# Side chains at the interface of a nanobody and a bacterial enzyme

The target was an enzyme from Enterobacterales involved in the biosynthesis of extracellular polysaccharides, or possibly one domain of it. The site spanned helices and strands, with aromatic and aliphatic side chains alongside charged and polar ones.

Target sequence: MTYPHQPDHITLVITHGVQRDKLTEYEHWLEKLMADAAGFAGYQSVKILRPVHGETIYTVLVRFDNIDNLYQWIQSGQRESREKALASLLSGQEYIELRTQA

The binder was a nanobody (VHH) of 121 residues, with three binding loops called CDR1, CDR2 and CDR3.

Starting sequence: QVQLVESGGGVVQPGRSLRLSCAASGFTYPDLSEGWYRQAPGKQRELVASIGTIDGRTNYADSVKGRFTISRDNSKNTMYLQMNSLKPEDTAVYYCAKLVLPNIYDTEQYWGQGTQVTVSS

Modelled complex:
Amino acid sequence: MTYPHQPDHITLVITHGVQRDKLTEYEHWLEKLMADAAGFAGYQSVKILRPVHGETIYTVLVRFDNIDNLYQWIQSGQRESREKALASLLSGQEYIELRTQA
Amino acid sequence: QVQLVESGGGVVQPGRSLRLSCAASGFTYPDLSEGWYRQAPGKQRELVASIGTIDGRTNYADSVKGRFTISRDNSKNTMYLQMNSLKPEDTAVYYCAKLVLPNIYDTEQYWGQGTQVTVSS
């Protein structure tokens, strides 16, 4: 029996609690995130699970073909300015998780 | 608190084998990759082997390809380096390292204390 060696993709699951008065700015941040990720080798897709009415929790699923290509995107770019901009929009919580799909 | 603990180093004759272990504990952030680095006296620390924790992709330094194998046991949260056909030039302190993702813009690398491997006749 041969064990499967590699999954078809890696999904970065991001959970953000967003400040209620910053939702519009956060949506703009999401647009930039999607545009930036799409420029990288191995990018497959992004899916946004927006908050239900009255809530401010977003779940963002960014899919890459493998961990090395995902890492290149994470390491890239102008992260100091984007990190500071993001931090100002959140209610203090960011949770991230890596998943595979068989 | 996070911790990486290496074991399995020692003194061996050329051509022999050793298996290094790296036990991880206390980590809560997503784990991007794990690896073994080595540093010989008077030299820079260099990557020996790495493994992507979730996708299992491996990378090896040219000097160890075909002789060393990195692997992971997820149930024990432990990484291994099987070192076969050891040569005197493999003599070094070997460090395990873990690369984690605390947020989407930054990575953090953690190091073990190191374990000595000496290959001499």
């Amino acid at each position: 029996m041969t064990y499967p060696h590699q999954p078809d993709h890696i999904t970065l699951v991001i959970t953000h609690g967003v400040q209620r008065d910053k939702l519009t700015e956060y949506e703009h941040w999401l647009e930039k995130l999607m545009a930036d990720a799409a420029g990288f080798a191995g990018y497959q897709s992004v899916k946004i699970l927006r908050p239900v009415h009255g809530e401010t929790i977003y779940t963002v699923l960014v899919r890459f073909d493998n961990i090395d290509n995902l890492y290149q995107w994470i390491q890239s770019g102008q992260r100091e300015s984007r990190e500071k901009a993001l931090a100002s929009l959140l209610s203090g919580q960011e949770y991230i998780e890596l998943r595979t799909q068989a | 608190q996070v911790q990486l603990v290496e074991s399995g180093g020692g003194v061996v004759q050329p051509g022999r084998s050793l298996r290094l272990s790296c036990a991880a504990s206390g980590f809560t952030y997503p784990d991007l990759s794990e690896g073994w680095y080595r540093q010989a006296p008077g030299k820079q620390r260099e990557l020996v082997a790495s493994i992507g924790t979730i996708d299992g992709r491996t990378n090896y330094a040219d000097s160890v390809k075909g002789r060393f194998t990195i692997s992971r046991d997820n149930s024990k949260n432990t990484m291994y380096l099987q070192m076969n056909s050891l040569k005197p030039e493999d003599t070094a302190v070997y460090y395990c390292a873990k690369l984690v993702l605390p947020n989407i813009y930054d990575t953090e690398q953690y190091w073990g204390q190191g374990t000595q491997v000496t290959v001499s006749s």

Numbering runs sequentially along each chain and follows no antibody scheme. All structures and binding outcomes here were computed, not measured. Each step made one or two swaps in the baseline, meaning the best design up to that point.

## The binder's CDR2 and CDR3 loops

Step 1 combined Asp55Ser in CDR2 with Ile104Tyr in CDR3, and the pair was predicted to reduce affinity. One swap removed a negative charge, and the other replaced a branched aliphatic side chain with a larger ring. Neither the starting design nor the variant could be placed reliably on the target, so contacts offered no explanation.

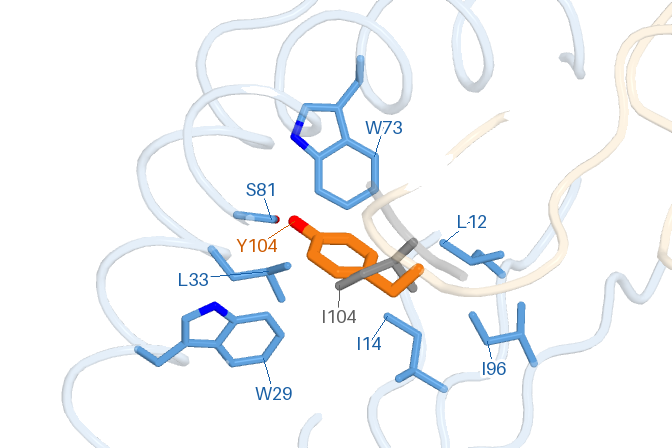
Ile104Tyr is shown with the old side chain in gray, the new one in orange and target residues, including Ile14, Trp29 and Ile96, in blue. Only one of the repeated predictions is pictured each time, with dashes for its possible hydrogen bonds; the discussion ignores those that don't recur across predictions.

In step 2, the Arg57Leu variant was modelled as a worse binder than the baseline. A long, positively charged CDR2 side chain became shorter and nonpolar. With both poses uncertain, the cause remained open.

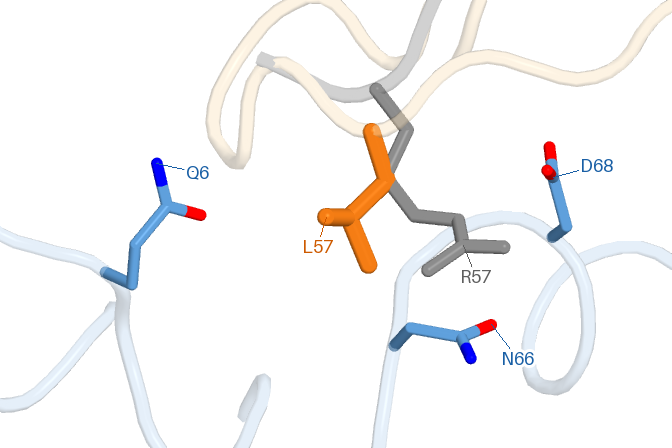
Arg57Leu is shown with target Gln6, Asn66 and Asp68.

Step 3 assessed Asp55Gly with Tyr105Asn, and computed binding was weaker than the baseline's. Glycine allows a loop more freedom, and asparagine lacks tyrosine's broad ring. Either could have mattered, but there was no dependable pose to consult, and the starting design stayed in place.

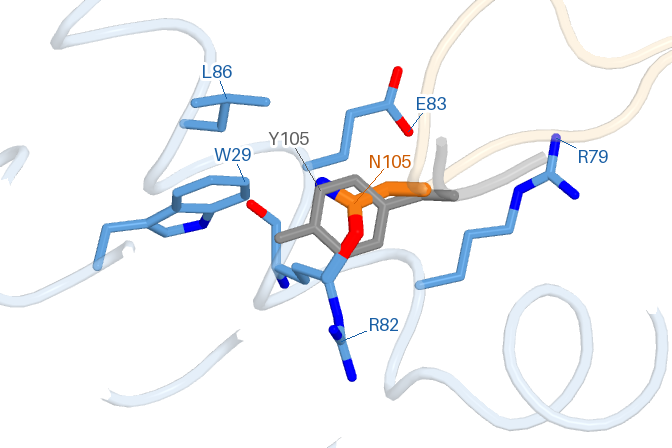
Tyr105Asn is shown near target Trp29, Arg82, Glu83 and Leu86.

## CDR3 and the surface around target Glu83 and Trp29

Once Asp106Ile was introduced in step 4, the nanobody was predicted to bind more tightly. A well-defined pose emerged, with Ile106 of CDR3 resting against target Glu83. An aspartate there would probably have repelled the glutamate, whereas isoleucine could lie along its carbon stem without a charge penalty. This variant became the baseline.

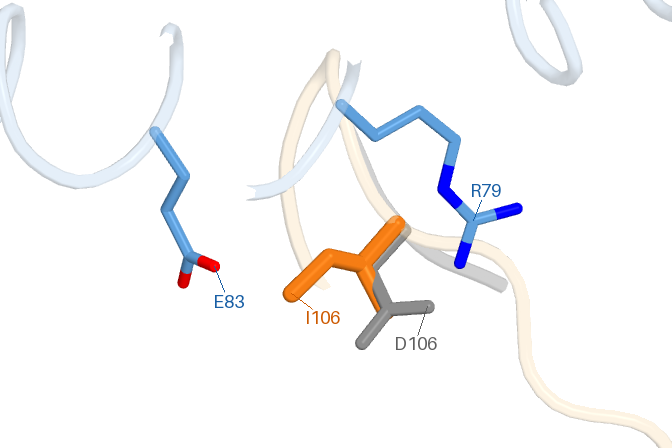
Asp106Ile is shown beside target Arg79 and Glu83.

Step 5 paired Leu99Glu with the reversal Ile106Asp, and the prediction was a loss of affinity. In the baseline, these CDR3 residues had met target Tyr71 and Glu83, respectively. With both made acidic, the pose became uncertain again. That fitted the repulsion proposed in step 4, although the effect of Leu99Glu was not isolated. Neither swap was kept.

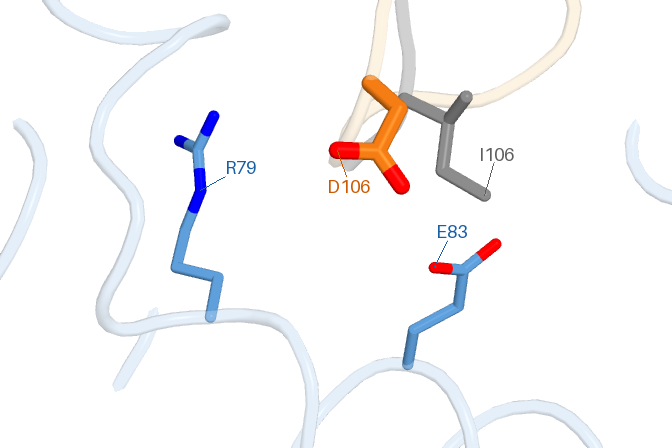
Ile106Asp is shown beside target Arg79 and Glu83.

The Ile104Lys variant of step 6 was, by computation, a far worse binder than the baseline. The binder's Ile104 had nestled among target Ile14, Trp29, Leu86, Glu94 and Ile96, with a backbone hydrogen bond to Glu94. The lysine variant had no reliable placement. Despite the nearby glutamate, this patch was mostly hydrophobic, and burying a charge in it was probably costly.

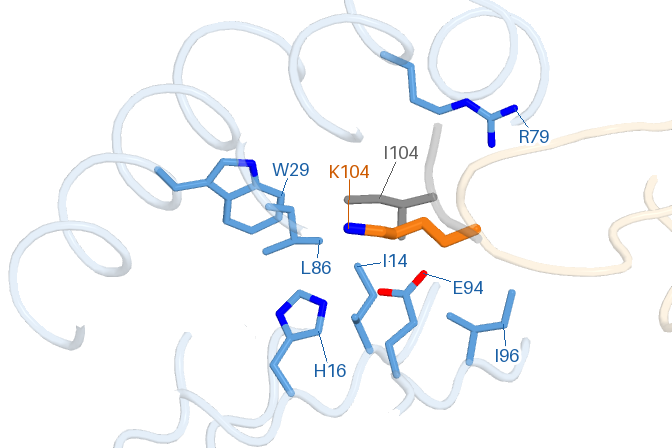
Ile104Lys is shown among target Ile14, Trp29, Leu86, Glu94 and Ile96.

For Ile104Asn in step 7, predicted binding was also far weaker than the baseline's. The isoleucine's contacts again gave way to an unresolved pose. Asparagine is neutral and fairly close to isoleucine in size, which suggested that the patch needed nonpolar surface and that merely avoiding a charge was not enough.

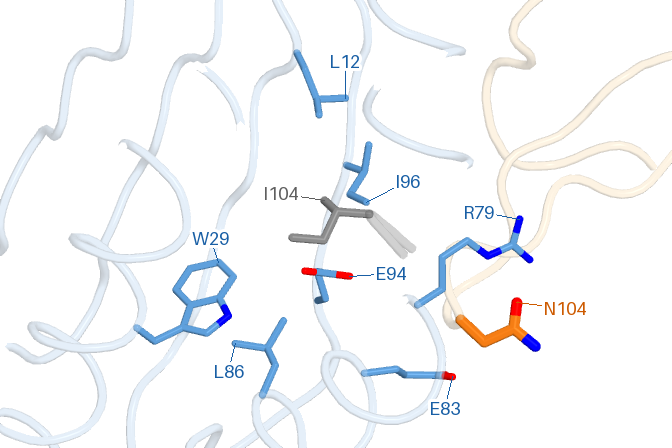
Ile104Asn is laid onto the earlier design's pose, near target Trp29, Leu86, Glu94 and Ile96.

With Tyr105Thr in step 8, the nanobody became a far weaker binder in the model. The binder's Tyr105 had lain against target Trp29, Arg82, Glu83 and Leu86 and formed a hydrogen bond to Trp29. The variant could not be positioned with confidence. Threonine was probably too short to span these helical residues as the ring had done.

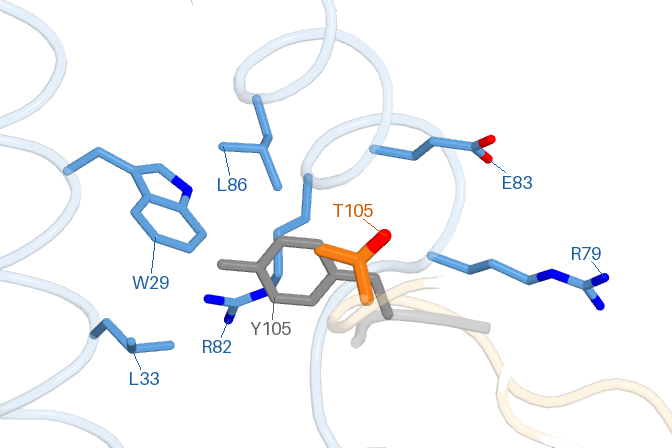
Tyr105Thr is shown with target Trp29, Arg82, Glu83 and Leu86.

Step 9 joined Gly52Met to Tyr105Asp, a combination predicted to reduce affinity sharply. Gly52 in CDR2 had only grazed target Ile67, and no trustworthy pose remained after the swaps. Methionine may have crowded that spot, while aspartate removed the ring and may have brought a negative charge near target Glu83. Their shares could not be separated, and the baseline still carried only Asp106Ile.

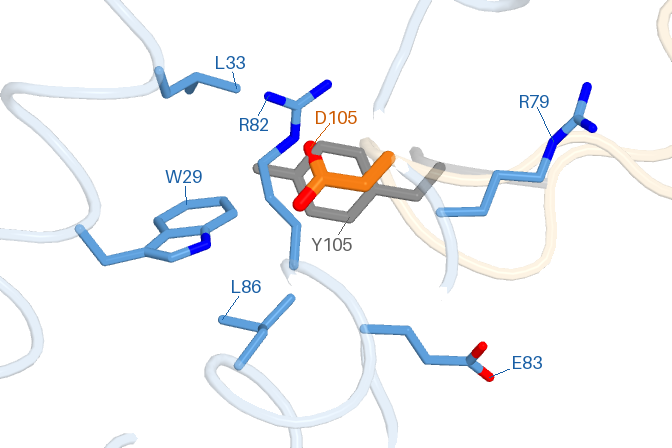
Tyr105Asp is shown with target Trp29, Arg82, Glu83 and Leu86.

## CDR2 and CDR1 beside target Asn66 to Tyr71

In step 10, the Asp55Trp variant was expected to be a far worse binder than the baseline. The binder's Asp55 had fitted against target Pro7, Ile10 and Ile67 and hydrogen-bonded to the backbone of Ile67. Tryptophan left the pose undetermined. Its bulky ring system probably could neither fit that space nor replace the carboxylate as a hydrogen-bond acceptor.

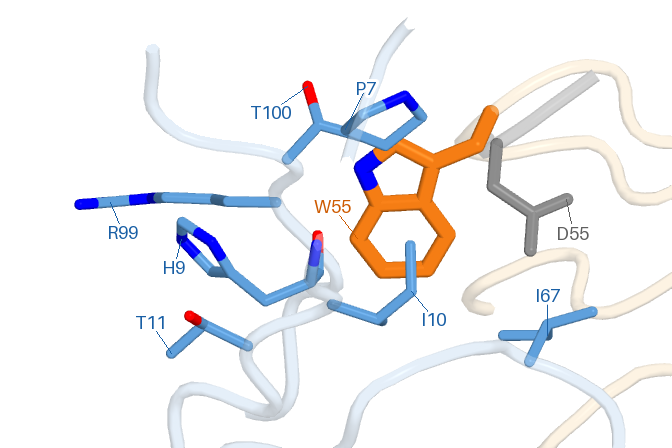
Asp55Trp is laid onto the earlier design's pose, near target Pro7, Ile10 and Ile67.

Step 11 assessed Thr53Ser together with Arg57Leu, and predicted binding was far stronger than the baseline's. In CDR2, Thr53 had made no steady contact, whereas Ser53 lightly brushed target Ile67 and Leu98. Leu57 stayed against target Asn66 but gave up the arginine's hydrogen bond to it and its salt bridge with target Asp68. The binder's Asp55 also lost touch with target Ile10.

These contacts did not readily explain so large a gain. Arg57Leu alone had been unfavorable in step 2, before Asp106Ile was present, so the benefit could have come from the serine, the pairing or the changed background. Both swaps entered the baseline.

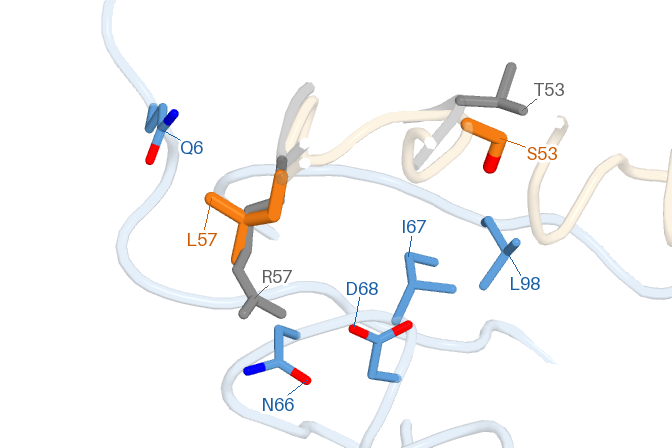
Thr53Ser and Arg57Leu are shown with target Gln6, Asn66, Ile67, Asp68 and Leu98.

Once Leu32Trp and Leu57Gln were introduced in step 12, modelled binding became far weaker. Leu32 in CDR1 had leaned on target Tyr71, and Leu57 in CDR2 on target Asn66, but the variant had no clear pose. Tryptophan may have been too large, or glutamine too polar to stand in for leucine. Both leucines were retained.

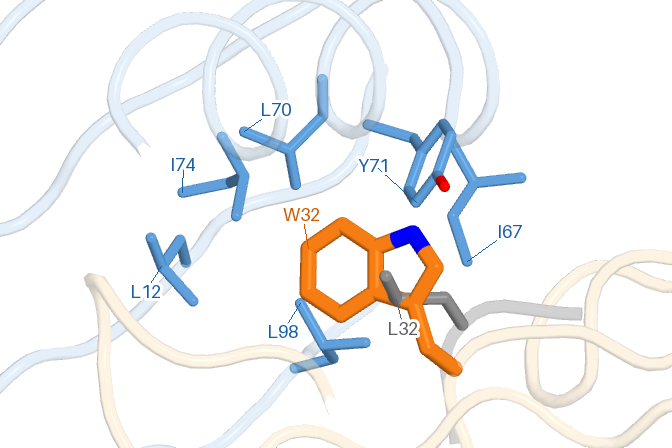
Leu32Trp is shown near target Ile67, Leu70, Tyr71 and Ile74.

## The target's helices and neighboring strands

Step 13 made the swap Tyr105Trp, which was predicted to lower affinity. The larger CDR3 ring kept contact with target Arg82 but left Trp29, Glu83 and Leu86 for Leu33, Trp73 and Gly77, and a backbone hydrogen bond formed to target Gln78. The binder's Ile104 also lost contact with target Trp29. An aromatic residue thus preserved a defined pose, but the extra bulk seemed to shift the loop away from useful packing. Tyrosine stayed.

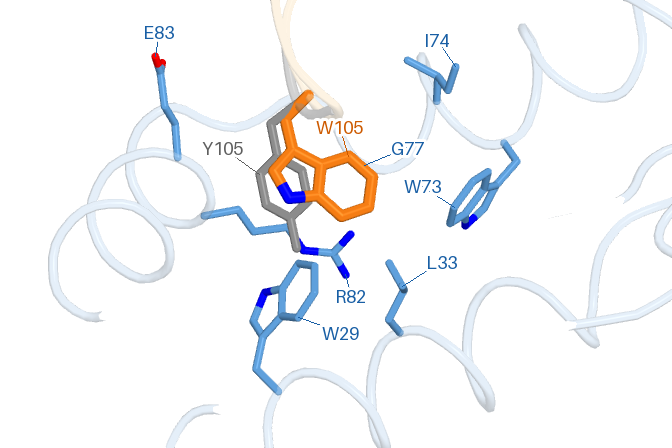
Tyr105Trp is shown among target Trp29, Leu33, Trp73, Gly77 and Arg82.

The step 14 variant, carrying Ile54Val and Asp55Asn, was computed to be a far worse binder than the baseline. In CDR2, Ile54 had reached target Ile10, Leu98, Arg99 and Thr100 on the strands, while Asp55 had touched target Pro7 and Ile67 and hydrogen-bonded to the latter's backbone. Although both swaps looked conservative, no reliable pose survived. A shorter hydrophobic reach, a weaker hydrogen-bond acceptor or both may have been responsible, and the pair was dropped.

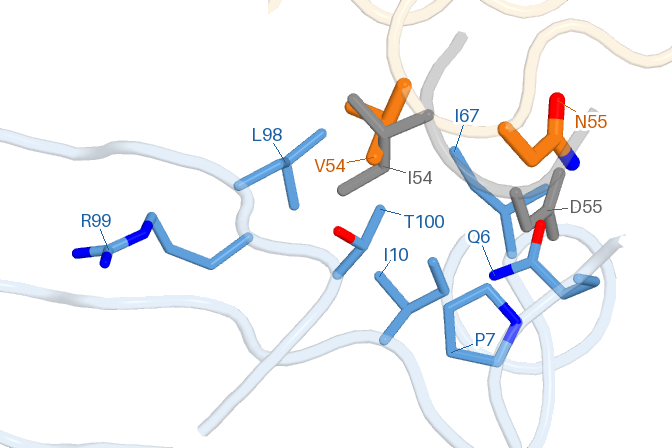
Ile54Val and Asp55Asn are shown with target Pro7, Ile10, Ile67, Leu98, Arg99 and Thr100.

For Tyr105Phe in step 15, expected binding was weaker than the baseline's. The binder's Phe105 kept the contacts with target Trp29, Arg82, Glu83 and Leu86, and added packing and a backbone hydrogen bond with target Arg79. However, the hydrogen bond to Trp29 disappeared. The ring appeared to do much of the work here, with the hydroxyl adding something in this background, and tyrosine was retained.

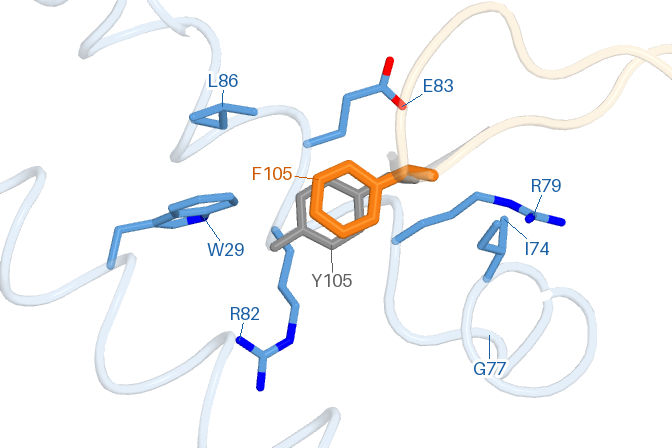
Tyr105Phe is shown with target Trp29, Arg79, Arg82, Glu83 and Leu86.

Once Asn103Met was introduced in step 16, the nanobody was predicted to bind far more tightly. Asn103 in CDR3 had only skimmed target Glu83, Glu94 and Ile96, and methionine merely brushed the latter two. The larger changes lay elsewhere in the loop. The binder's Leu101 gained contact with target Leu12, while its Tyr105 gained target Trp73 and Ile74, giving up target Leu86 and the hydrogen bond to Trp29.

Methionine may therefore have acted indirectly, settling the loop into better hydrophobic packing that outweighed the lost hydrogen bond. The swap was kept.

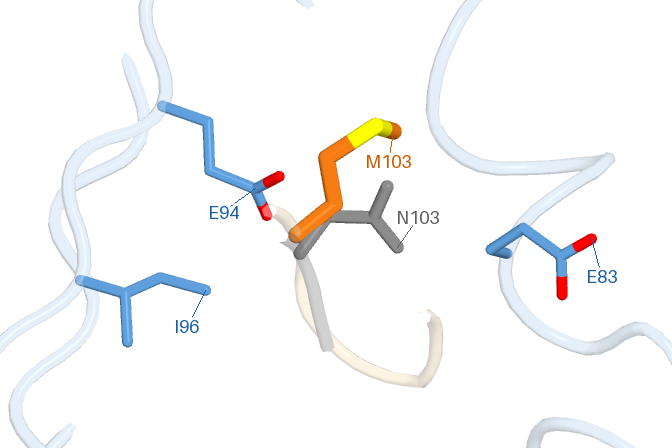
Asn103Met is shown beside target Glu83, Glu94 and Ile96.

## The whole interface

The best design overall came from step 16. It carried Thr53Ser, Arg57Leu, Asn103Met and Asp106Ile, had a confidently modelled interface and was predicted to bind far better than the start.

Final sequence: QVQLVESGGGVVQPGRSLRLSCAASGFTYPDLSEGWYRQAPGKQRELVASIGSIDGLTNYADSVKGRFTISRDNSKNTMYLQMNSLKPEDTAVYYCAKLVLPMIYITEQYWGQGTQVTVSS

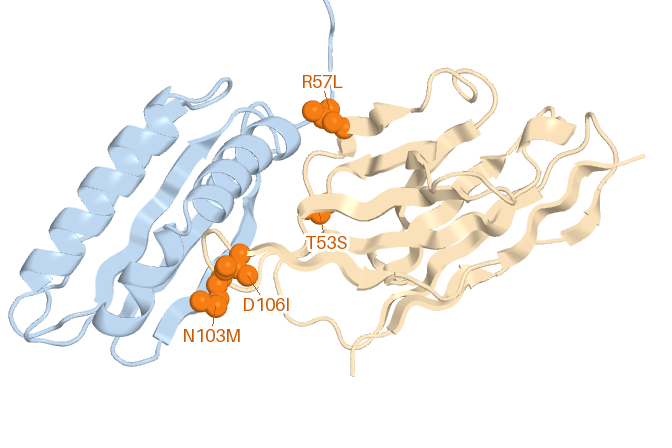
The final complex is shown with the target in pale blue, the binder in pale orange and the side chains that differ from the start as orange spheres.

The predictions favored a largely hydrophobic CDR3. They preferred isoleucine at binder position 104, against target Ile14 and Trp29, and tyrosine at 105, against the helices, where other aromatics cost less than threonine did. They also favored nonpolar isoleucine at binder position 106, beside target Glu83, and methionine over asparagine at 103. The binder's Leu32 and Leu99 covered target Tyr71, with its Leu101 adding packing nearby, although none of these leucines was tested alone.

In CDR2, the favored arrangement had Ile54 on the target's strands, a compact Asp55 hydrogen-bonded to the backbone of target Ile67, and a small Ser53 together with a nonpolar Leu57. Much of that evidence came from paired swaps, so it supported the combination more firmly than any single member. The clearest things to avoid in the binder, by these predictions, were charged or polar side chains at 104, loss of the ring at 105, an acid at 106 and a bulky ring at 55.